# A Nanobody at the Helix and Strand Edge of an AsnC-Type Protein

An arginine projects from a helix of the target, offering both a positive charge and a long, partly nonpolar side chain. Nearby lie a patch of leucines, a loop with accessible backbone and the edge of a β-strand. The target is an HTH asnC-type domain-containing protein from Pseudomonadota, and the binder was a nanobody. Every structure and binding effect described here was computed, not measured.

Target sequence: MSISLDASDRKILNLIQQDATLTHQDIAEQTGVSATSVWRRIKNLEEVGVIRGQVALLEPKKIGMQVCALISLRLVRHGEDTRVEFEDFIASRPEVMECYAVVGNYDYMLVVMVPTVEDYEVFLSRHLLSHALVASSNSSFTLRRVKYTTAHSLNM

Starting nanobody: EVQLVESGGGTVQPGGSLRLSCEVSGTFLGIYNMGWDRQAPGKQRELVATILRDGDTTYADSVKGRFAISRDKDKNTVYLEMNNLKPEDTAVYYCDVIVQIGEDFTFERSWGQGTQVTVSS

A model of the two together, with the target as the first chain:
């Protein structure tokens, strides 16, 4: 399996990360790569997994998600069985938008989105803090999401 | 700082009953979850029962129908009524609470020193 990206691949990816509705011809005109080559390169990038898929991005507040909290967690103990158990639990929770294993005084950092503060308290008390592996948590409510992007700059 | 005082352990015959209690005191903003863990010799500590702020309860499969958890909110006390005790229930039982310790939504789990329960035939 090869994941090597040449200059043409990088130009194409830079464009489609911003606007996936561009036709192959639109991309060809902007990159100087033939439309046939654009099609072939995109197909290959999908096949090898560099392009994971395409999805619509929603505005959380417009679909009623008024609360976004950042949660730092510490587990009571560590080990492979503990890691698998906890991460399976996290995968089961739709409230959890992101979960990062981190180093330092905490073991994980979560991004949680729910409709209301009451929904957050329910998630916290019934699901997160009730999990036997959670030793401590700290929550920070966000005021607003200042920047959010999925686009990587491929100039290097 | 949180202090946990457990009581009620002891030795009983199979089929017997015990009632554990745990009083929570000290400095905290509120108590969220209360419960009991146990640790048998040579085994990892396991969660036995939990009671949430709203009164909902959960139990380990091995104790369902035999154990009942309850709380007295006025006394910050959690109880575990253990009925139809079996030799497999022999363990040190630990009070297990989650308290809010900061206005910034900081929560910490604390355990008591443990109380021995022995079921011998």
């Amino acid at each position: 399996m090869s994941i090597s990206l040449d200059a043409s691949d990088r130009k194409i990816l830079n464009l489609i990360q911003q606007d996936a509705t561009l036709t192959h011809q639109d991309i060809a005109e902007q990159t100087g790569v033939s439309a046939t080559s654009v099609w072939r390169r995109i197909k290959n990038l999908e096949e090898v997994g560099v392009i994971r898929g395409q999805v619509a991005l929603l505005e959380p507040k417009k679909i009623g998600m008024q609360v976004c909290a950042l949660i730092s967690l510490r587990l009571v103990r560590h080990g492979e069985d503990t890691r698998v158990e906890f991460e399976d639990f996290i995968a089961s929770r739709p409230e959890v938008m992101e979960c990062y294993a981190v180093v330092g005084n905490y073991d994980y950092m979560l991004v949680v989105m729910v409709p209301t503060v009451e929904d957050y308290e329910v998630f916290l008390s019934r699901h997160l803090l009730s999990h036997a592996l959670v030793a401590s948590s700290n929550s920070s409510f966000t005021l607003r999401r200042v920047k959010y992007t999925t686009a990587h700059s491929l100039n290097m | 700082e949180v202090q946990l005082v457990e009581s009620g352990g002891g030795t009983v015959q199979p089929g017997g009953s015990l009632r554990l209690s745990c009083e929570v005191s000290g400095t905290f903003l509120g108590i969220y979850n209360m419960g009991w863990d146990r640790q048998a010799p040579g085994k990892q500590r396991e969660l036995v029962a939990t009671i949430l702020r709203d009164g909902d309860t959960t139990y380990a499969d091995s104790v369902k129908g035999r154990f009942a958890i309850s709380r007295d909110k006025d006394k910050n006390t959690v109880y575990l009524e253990m009925n139809n005790l079996k030799p497999e229930d022999t363990a040190v039982y630990y009070c297990d609470v989650i308290v809010q310790i900061g206005e910034d939504f900081t929560f910490e789990r604390s355990w008591g020193q443990g109380t021995q329960v022995t079921v011998s035939s």

Residues are numbered sequentially along each chain, not by an antibody scheme. In the starting model, the binder's CDR2 met that arginine, target Arg126, while CDR1 lay against the same helix and CDR3 ran along the strand from target Ala135 to Phe141. In each round, a script applied changes to the best design so far, called the reference.

## The helix face and the adjoining strand

Round 1 combined Leu52Lys, Phe107Leu and Arg109His. Carrying these, the binder was predicted to be severely impaired relative to the reference. Binder Leu52 had rested on target Arg126, Phe107 had covered target Leu124 and Leu129, and Arg109 had hydrogen-bonded to the backbone of the target loop. The variant could not be placed reliably, so its contacts were unknown and no single change could be blamed.

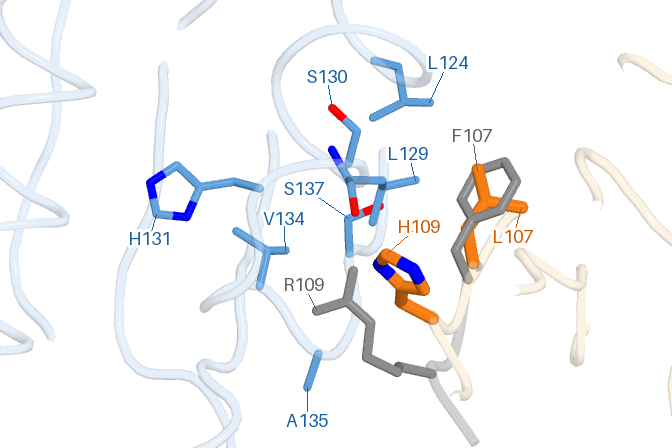
Arg109His and Phe107Leu, with old side chains in gray, new ones in orange, and target residues including Leu124, Leu129 and His131 in blue. Dashes in these pictures mark polar contacts in a single prediction; the text counts only contacts that most of the models share.

Round 2 made Tyr32Glu and Arg53Ser. All told, the variant was expected to bind about as well as the reference, which was retained. In CDR1, Glu32 gave up the tyrosine's contact with target Leu129 but hydrogen-bonded to target Ser125. In CDR2, Ser53 lost the salt bridge to target Glu121, while binder Asn33 gained a hydrogen bond to target Ser130. Gains and losses may have balanced.

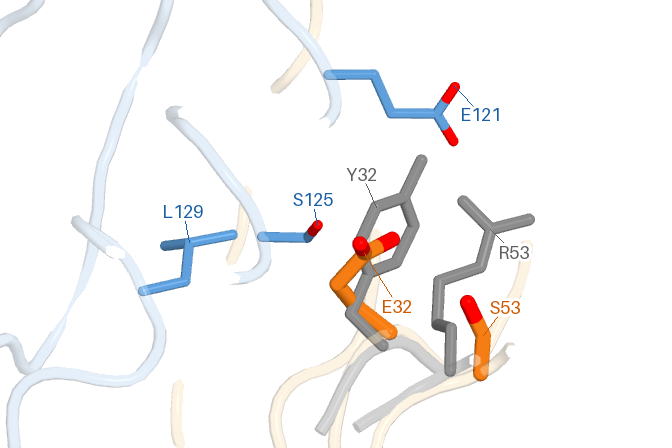
Tyr32Glu and Arg53Ser beside target Glu121, Ser125 and Leu129.

In round 3, Leu52Thr with Thr106Ile was classed as reducing predicted affinity, and both were dropped. Thr52 did not maintain the leucine's contact with target Arg126. In CDR3, Ile106 still touched target Asn138 but had no hydroxyl with which to hydrogen-bond to it. Either loss could have outweighed the contacts gained elsewhere.

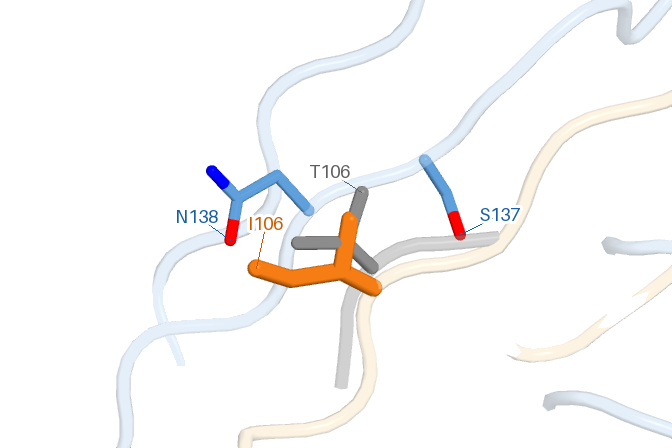
Thr106Ile opposite target Ser137 and Asn138.

## Target Arg126 and the aromatic patch

Round 4 brought Asp56Tyr, Ile98Val and Phe105Trp. Carrying them, the nanobody was probably a stronger binder, according to the prediction, and it became the reference. In CDR3, Trp105 kept the phenylalanine's backbone hydrogen bond to target Ser139 and its contacts with Ser139 and Phe141, and the larger ring also reached target Tyr120 and Leu124. In CDR2, Tyr56 lay against target Arg126 where the aspartate had formed a salt bridge. Val98, like the isoleucine before it, touched target Leu129. Fuller coverage of the nonpolar patch was a plausible source of the gain, although no change was tested alone.

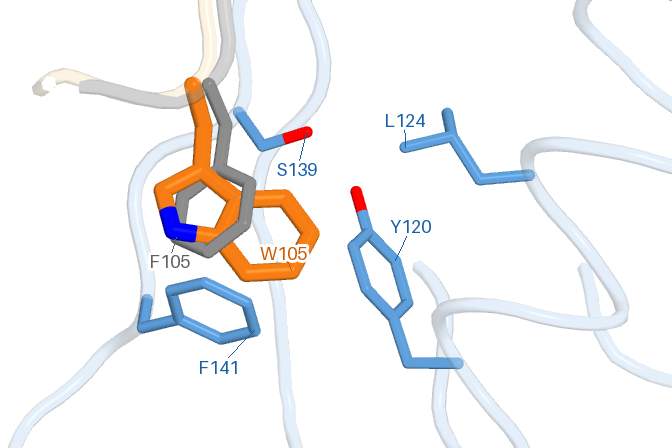
Phe105Trp among target Tyr120, Leu124, Ser139 and Phe141.

Round 5 paired Leu29Tyr with Leu52Thr. For predicted binding, the pair was beneficial, and both were carried forward. Neither leucine nor tyrosine at CDR1 position 29 made lasting contact with the target. Thr52 this time touched both Ser125 and Arg126 on the target helix, while binder Trp105 ceased to rest on target Ser139. The same threonine had been part of a losing variant in round 3, so its value may have depended on neighbors such as Tyr56. The contacts did not settle which change helped.

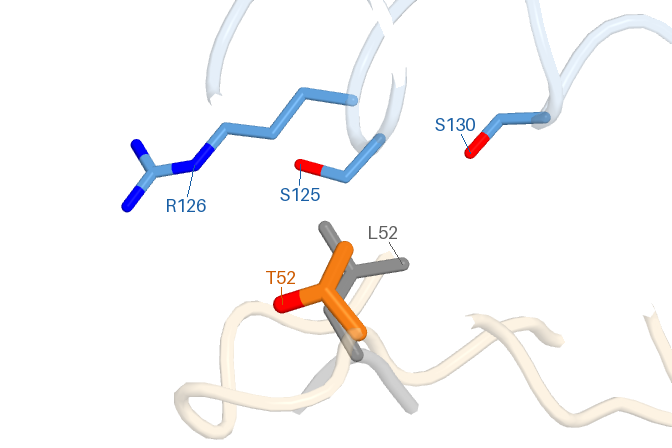
Leu52Thr near target Ser125, Arg126 and Ser130.

Round 6 made the reversions Tyr56Asp and Trp105Phe. The computed call was much worse, and the reference stood. Asp56 regained its salt bridge to target Arg126, but binder Asp54 lost its own. Phe105 touched target Leu124, Ser139 and Phe141 without reaching Val117 and Tyr120, as the tryptophan did in the reference. Because Val98 was still present, the result suggested that Tyr56, Trp105 or both had supplied the gain in round 4.

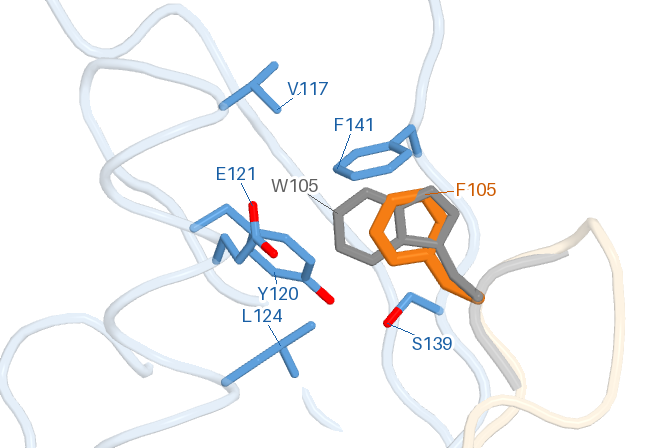
Trp105Phe with target residues including Val117, Tyr120, Leu124 and Phe141.

## The leucine patch and the loop backbone

Round 7 introduced Asp54Glu and Phe107Ile. With these, the binder was modelled as impaired relative to the reference. Glu54 kept the negative charge but lost the salt bridge to target Arg126 and only grazed Ser125, suggesting that side-chain length mattered too. Ile107 preserved the backbone pairing with target Ser137 and the contact with Leu129, but fell short of Leu124. Binder Tyr32 also lost its hold on target Glu121 and Ser125.

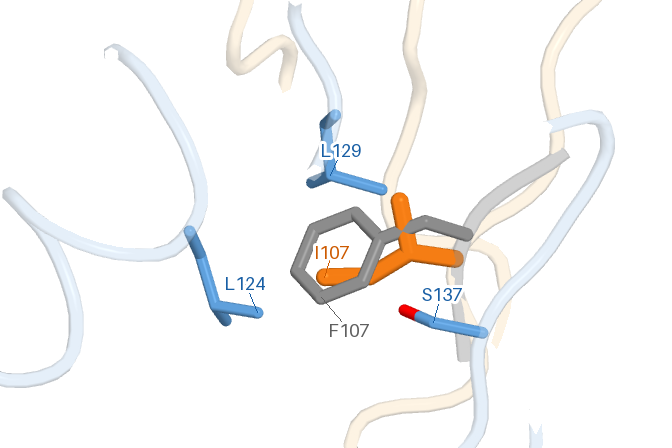
Phe107Ile beside target Leu124, Leu129 and Ser137.

Round 8 tested Tyr32Leu and Arg109Leu. Altogether, this variant was predicted to bind far more weakly. Leu32 lay along the helix but could not form the tyrosine's hydrogen bond to target Glu121. Leu109 kept only the main-chain bond to target Ala135, losing the arginine's hydrogen bonds to the backbone of target Leu129, His131 and Val134. A guanidinium group can donate to several carbonyl oxygens at once, which a hydrocarbon cannot do, and this probably contributed to the decline.

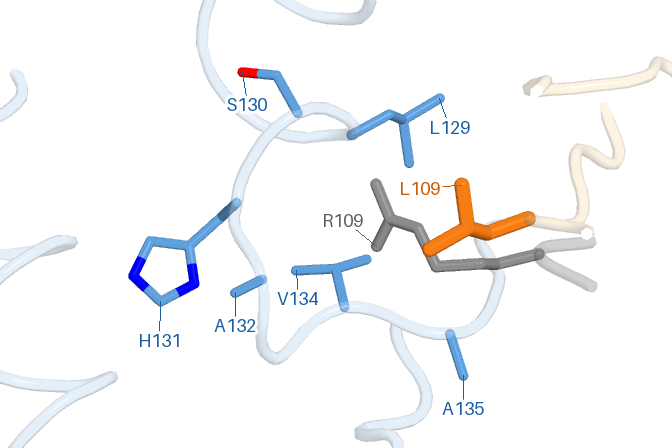
Arg109Leu at the target segment from Leu129 to Ala135.

In round 9, the set Tyr32Phe, Thr106Val and Phe107Val was rated as lowering computed affinity. The first two changes each removed a hydroxyl, and with it a hydrogen bond, to target Glu121 and Asn138 respectively. Val107 touched target Leu129 and Ser137 but no longer Leu124. Its backbone pairing survived, so the cost seemed to lie with the side chains.

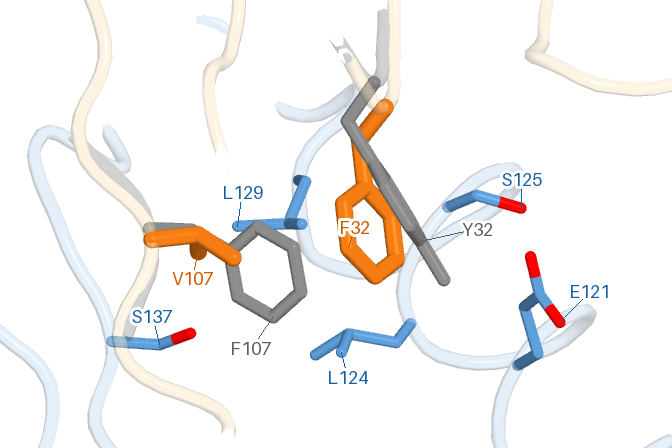
Tyr32Phe and Phe107Val with target Glu121, Leu124, Ser125, Leu129 and Ser137.

Round 10 placed Glu108Tyr and Arg109Trp side by side in CDR3. Carrying both, the nanobody was probably a far weaker binder, to judge from the prediction. In the reference, Glu108 formed a salt bridge with target Arg74 and touched Ser136, while Arg109 engaged the target loop. No dependable arrangement of the complex emerged for the variant. Bulky rings may have been poor substitutes for these flexible, charged side chains.

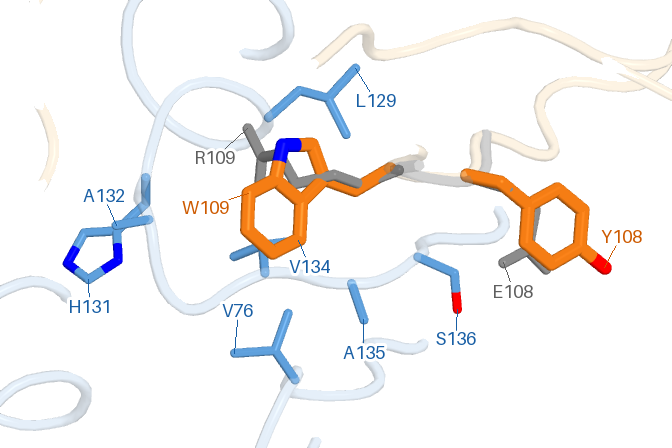
Arg109Trp and Glu108Tyr near target Val76, His131, Ala135 and Ser136.

Round 11 joined Asp104Thr to Arg109Ile. For modelled binding, the combination was very harmful. Asp104 in CDR3 had only brushed target Asn138 and Ser139, and Thr104 made no persistent contact. Ile109 retained both the backbone bond and the close contact with target Ala135, but none of the hydrogen bonds to the loop. Nonpolar contact at this position was apparently not enough.

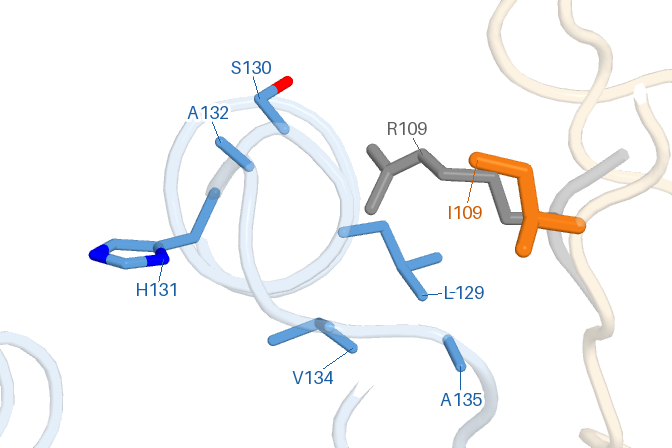
Arg109Ile facing target Leu129, His131, Val134 and Ala135.

Round 12 comprised Asn33His and Phe107Thr, and the predicted verdict was worse. In CDR1, His33 kept a hydrogen bond to target Ser130 but lost the one to the backbone of Ser125. Thr107 added hydrogen bonds to target Ser137 while letting go of Leu124, and binder Tyr32 lost its bond to target Glu121. The added polar contacts along the strand did not appear to repay these losses.

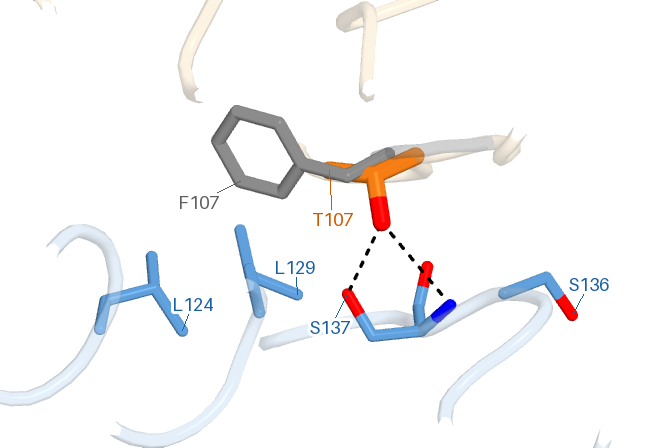
Phe107Thr beside target Leu124, Leu129, Ser136 and Ser137.

Round 13 made Asp54Asn and Arg109Val. Bearing these, the binder was predicted to be greatly impaired, and the round 5 design remained the reference. Neutral Asn54 could not form a salt bridge with target Arg126 and scarcely met Glu121, and binder Thr52 also slipped off that arginine. Val109, like isoleucine, held on to target Ala135 without bonding to the loop. Polar anchors on both helix and loop were thus removed together, and their costs could not be separated.

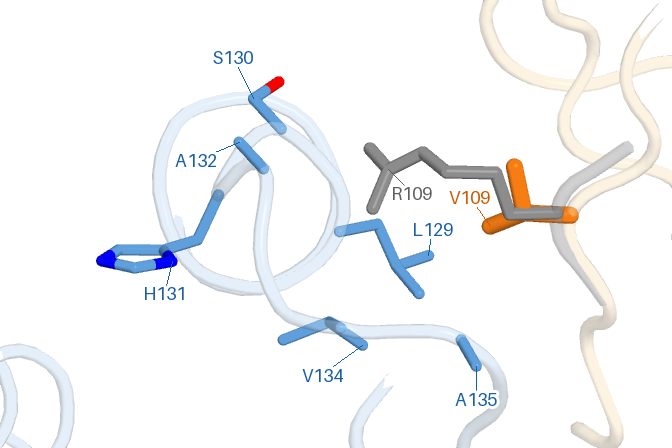
Arg109Val with target Leu129, Ser130, His131, Ala132, Val134 and Ala135.

## The helix rim and its CDR3 neighbors

Round 14 altered CDR2 with Asp54Phe and Tyr56Gly. Overall, the variant was expected to bind much more weakly. Phe54 spread over target Glu121, Val122 and Ser125 in place of the salt bridge to Arg126, and Gly56 had no side chain to lay against that arginine. New contact elsewhere on the helix seemed a poor exchange, and glycine may also have loosened the binder's loop.

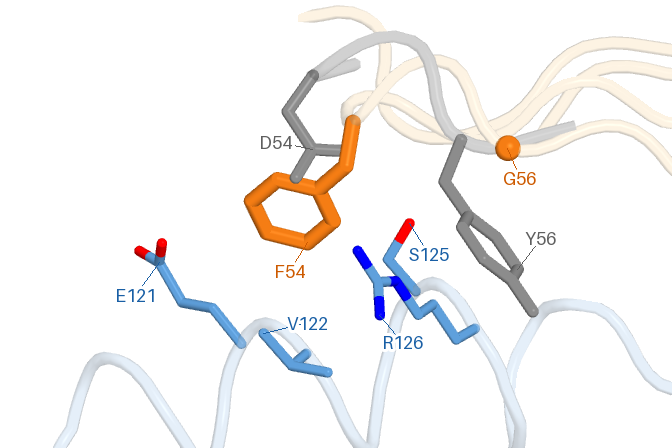
Asp54Phe and Tyr56Gly along target Glu121, Val122, Ser125 and Arg126.

In round 15, Tyr32Pro with Thr58Ile was classed as enhancing predicted affinity, and the variant became the reference. Pro32 gave up the tyrosine's contacts with target Glu121, Ser125 and Leu129 and made no stable ones of its own. In CDR2, Ile58 lightly touched target Arg126 and Ser130, where the threonine had stood clear, and binder Arg53 settled against target Ser125. These contacts did not readily explain the gain. Proline may have favored a useful CDR1 shape, but its effect was not isolated.

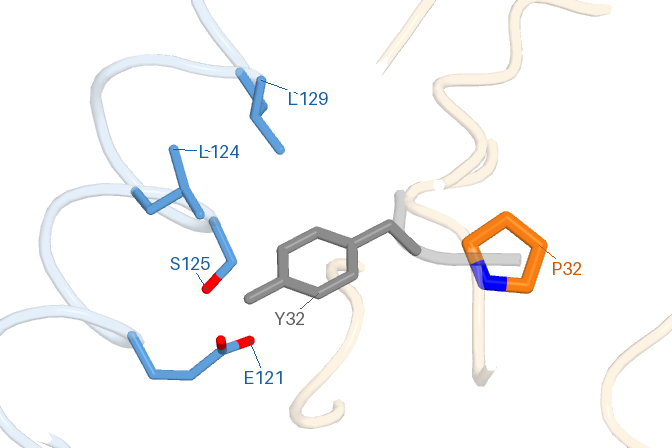
Tyr32Pro opposite target Glu121, Leu124, Ser125 and Leu129.

Round 16 combined Tyr56Ser, Phe107Asn and Arg109Tyr. With all three, the nanobody was probably a much weaker binder than the new reference, as computed. The replaced side chains had engaged the target's Arg126, leucine patch and loop backbone, respectively. The model gave no trustworthy placement for the variant, so the behavior of their replacements could not be read.

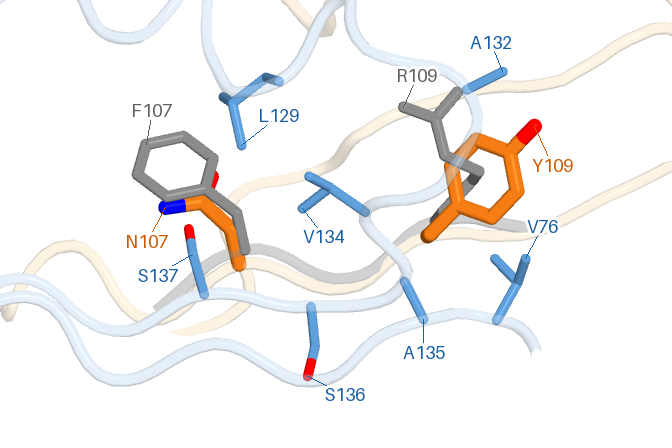
Arg109Tyr and Phe107Asn, with the variant laid onto the earlier design's pose, near target Val76, Leu129, Ala135 and Ser137.

Round 17 paired Thr52Tyr with Phe107Ser. The computed call was far worse, and neither was kept. Tyr52 stayed on target Arg126 and exchanged Ser125 for Ser130. Ser107 retained the backbone bond to target Ser137 and contact with Leu129, but lost Leu124. Hydrogen bonds from binder Asn33 to target Ser130 and from binder Asp104 to target Asn138 also disappeared. A small polar residue was probably ill suited to the leucine patch, though the bulk of Tyr52 may have contributed.

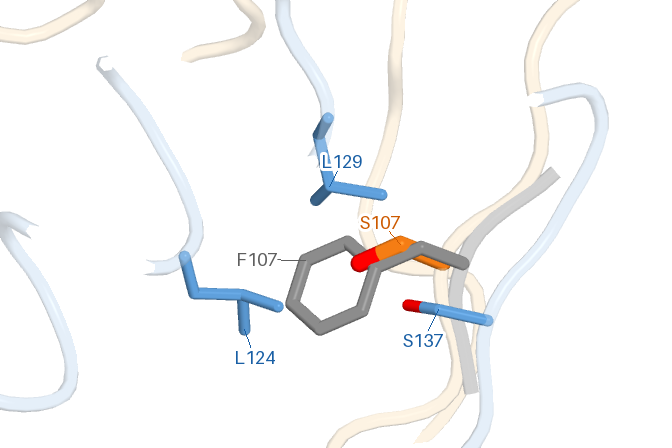
Phe107Ser beside target Leu124, Leu129 and Ser137.

## The interface as a whole

The best design overall was that of round 15, predicted to bind far better than the starting nanobody and modelled with a confident interface. It carried Leu29Tyr, Tyr32Pro, Leu52Thr, Asp56Tyr, Thr58Ile, Ile98Val and Phe105Trp.

Final nanobody: EVQLVESGGGTVQPGGSLRLSCEVSGTFYGIPNMGWDRQAPGKQRELVATITRDGYTIYADSVKGRFAISRDKDKNTVYLEMNNLKPEDTAVYYCDVVVQIGEDWTFERSWGQGTQVTVSS

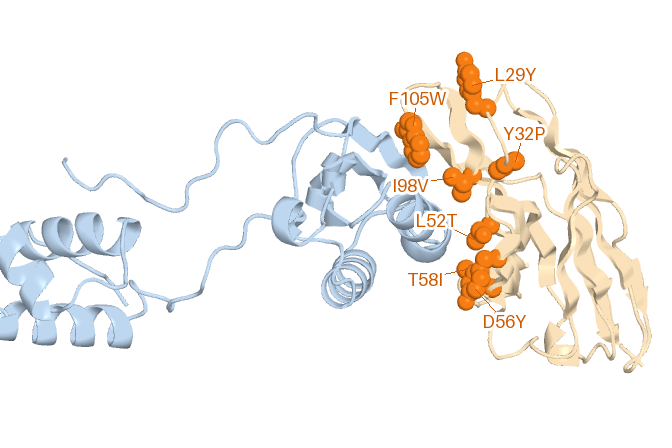
The final complex, with the target in pale blue, the binder in pale orange and side chains that differ from the start as orange spheres.

The predictions favored a CDR3 that paired its backbone with the target strand through binder positions 105, 107 and 109, each with a distinct side chain. Tryptophan at 105 reached target Tyr120, Leu124 and Phe141, phenylalanine at 107 spanned target Leu124 and Leu129, and arginine at 109 hydrogen-bonded to the target's loop backbone. Threonine at 106 supplied a hydroxyl for target Asn138. Around target Arg126, the favored binder arrangement was a short acid at 54, tyrosine at 56 and, in that setting, threonine at 52. Binder position 32 appeared more permissive, since the best design made no steady contact there.

The predictions argued against smaller or polar residues at binder position 107, aliphatic or aromatic substitutes for Arg109, nonpolar replacements for Thr106, and the loss of Asp54. Every variant with such a change fared worse, although each carried other changes too. Backbone pairing often survived in those variants, so what the predictions favored was strand pairing together with side chains that covered the nonpolar patch, satisfied the loop backbone and engaged target Arg126.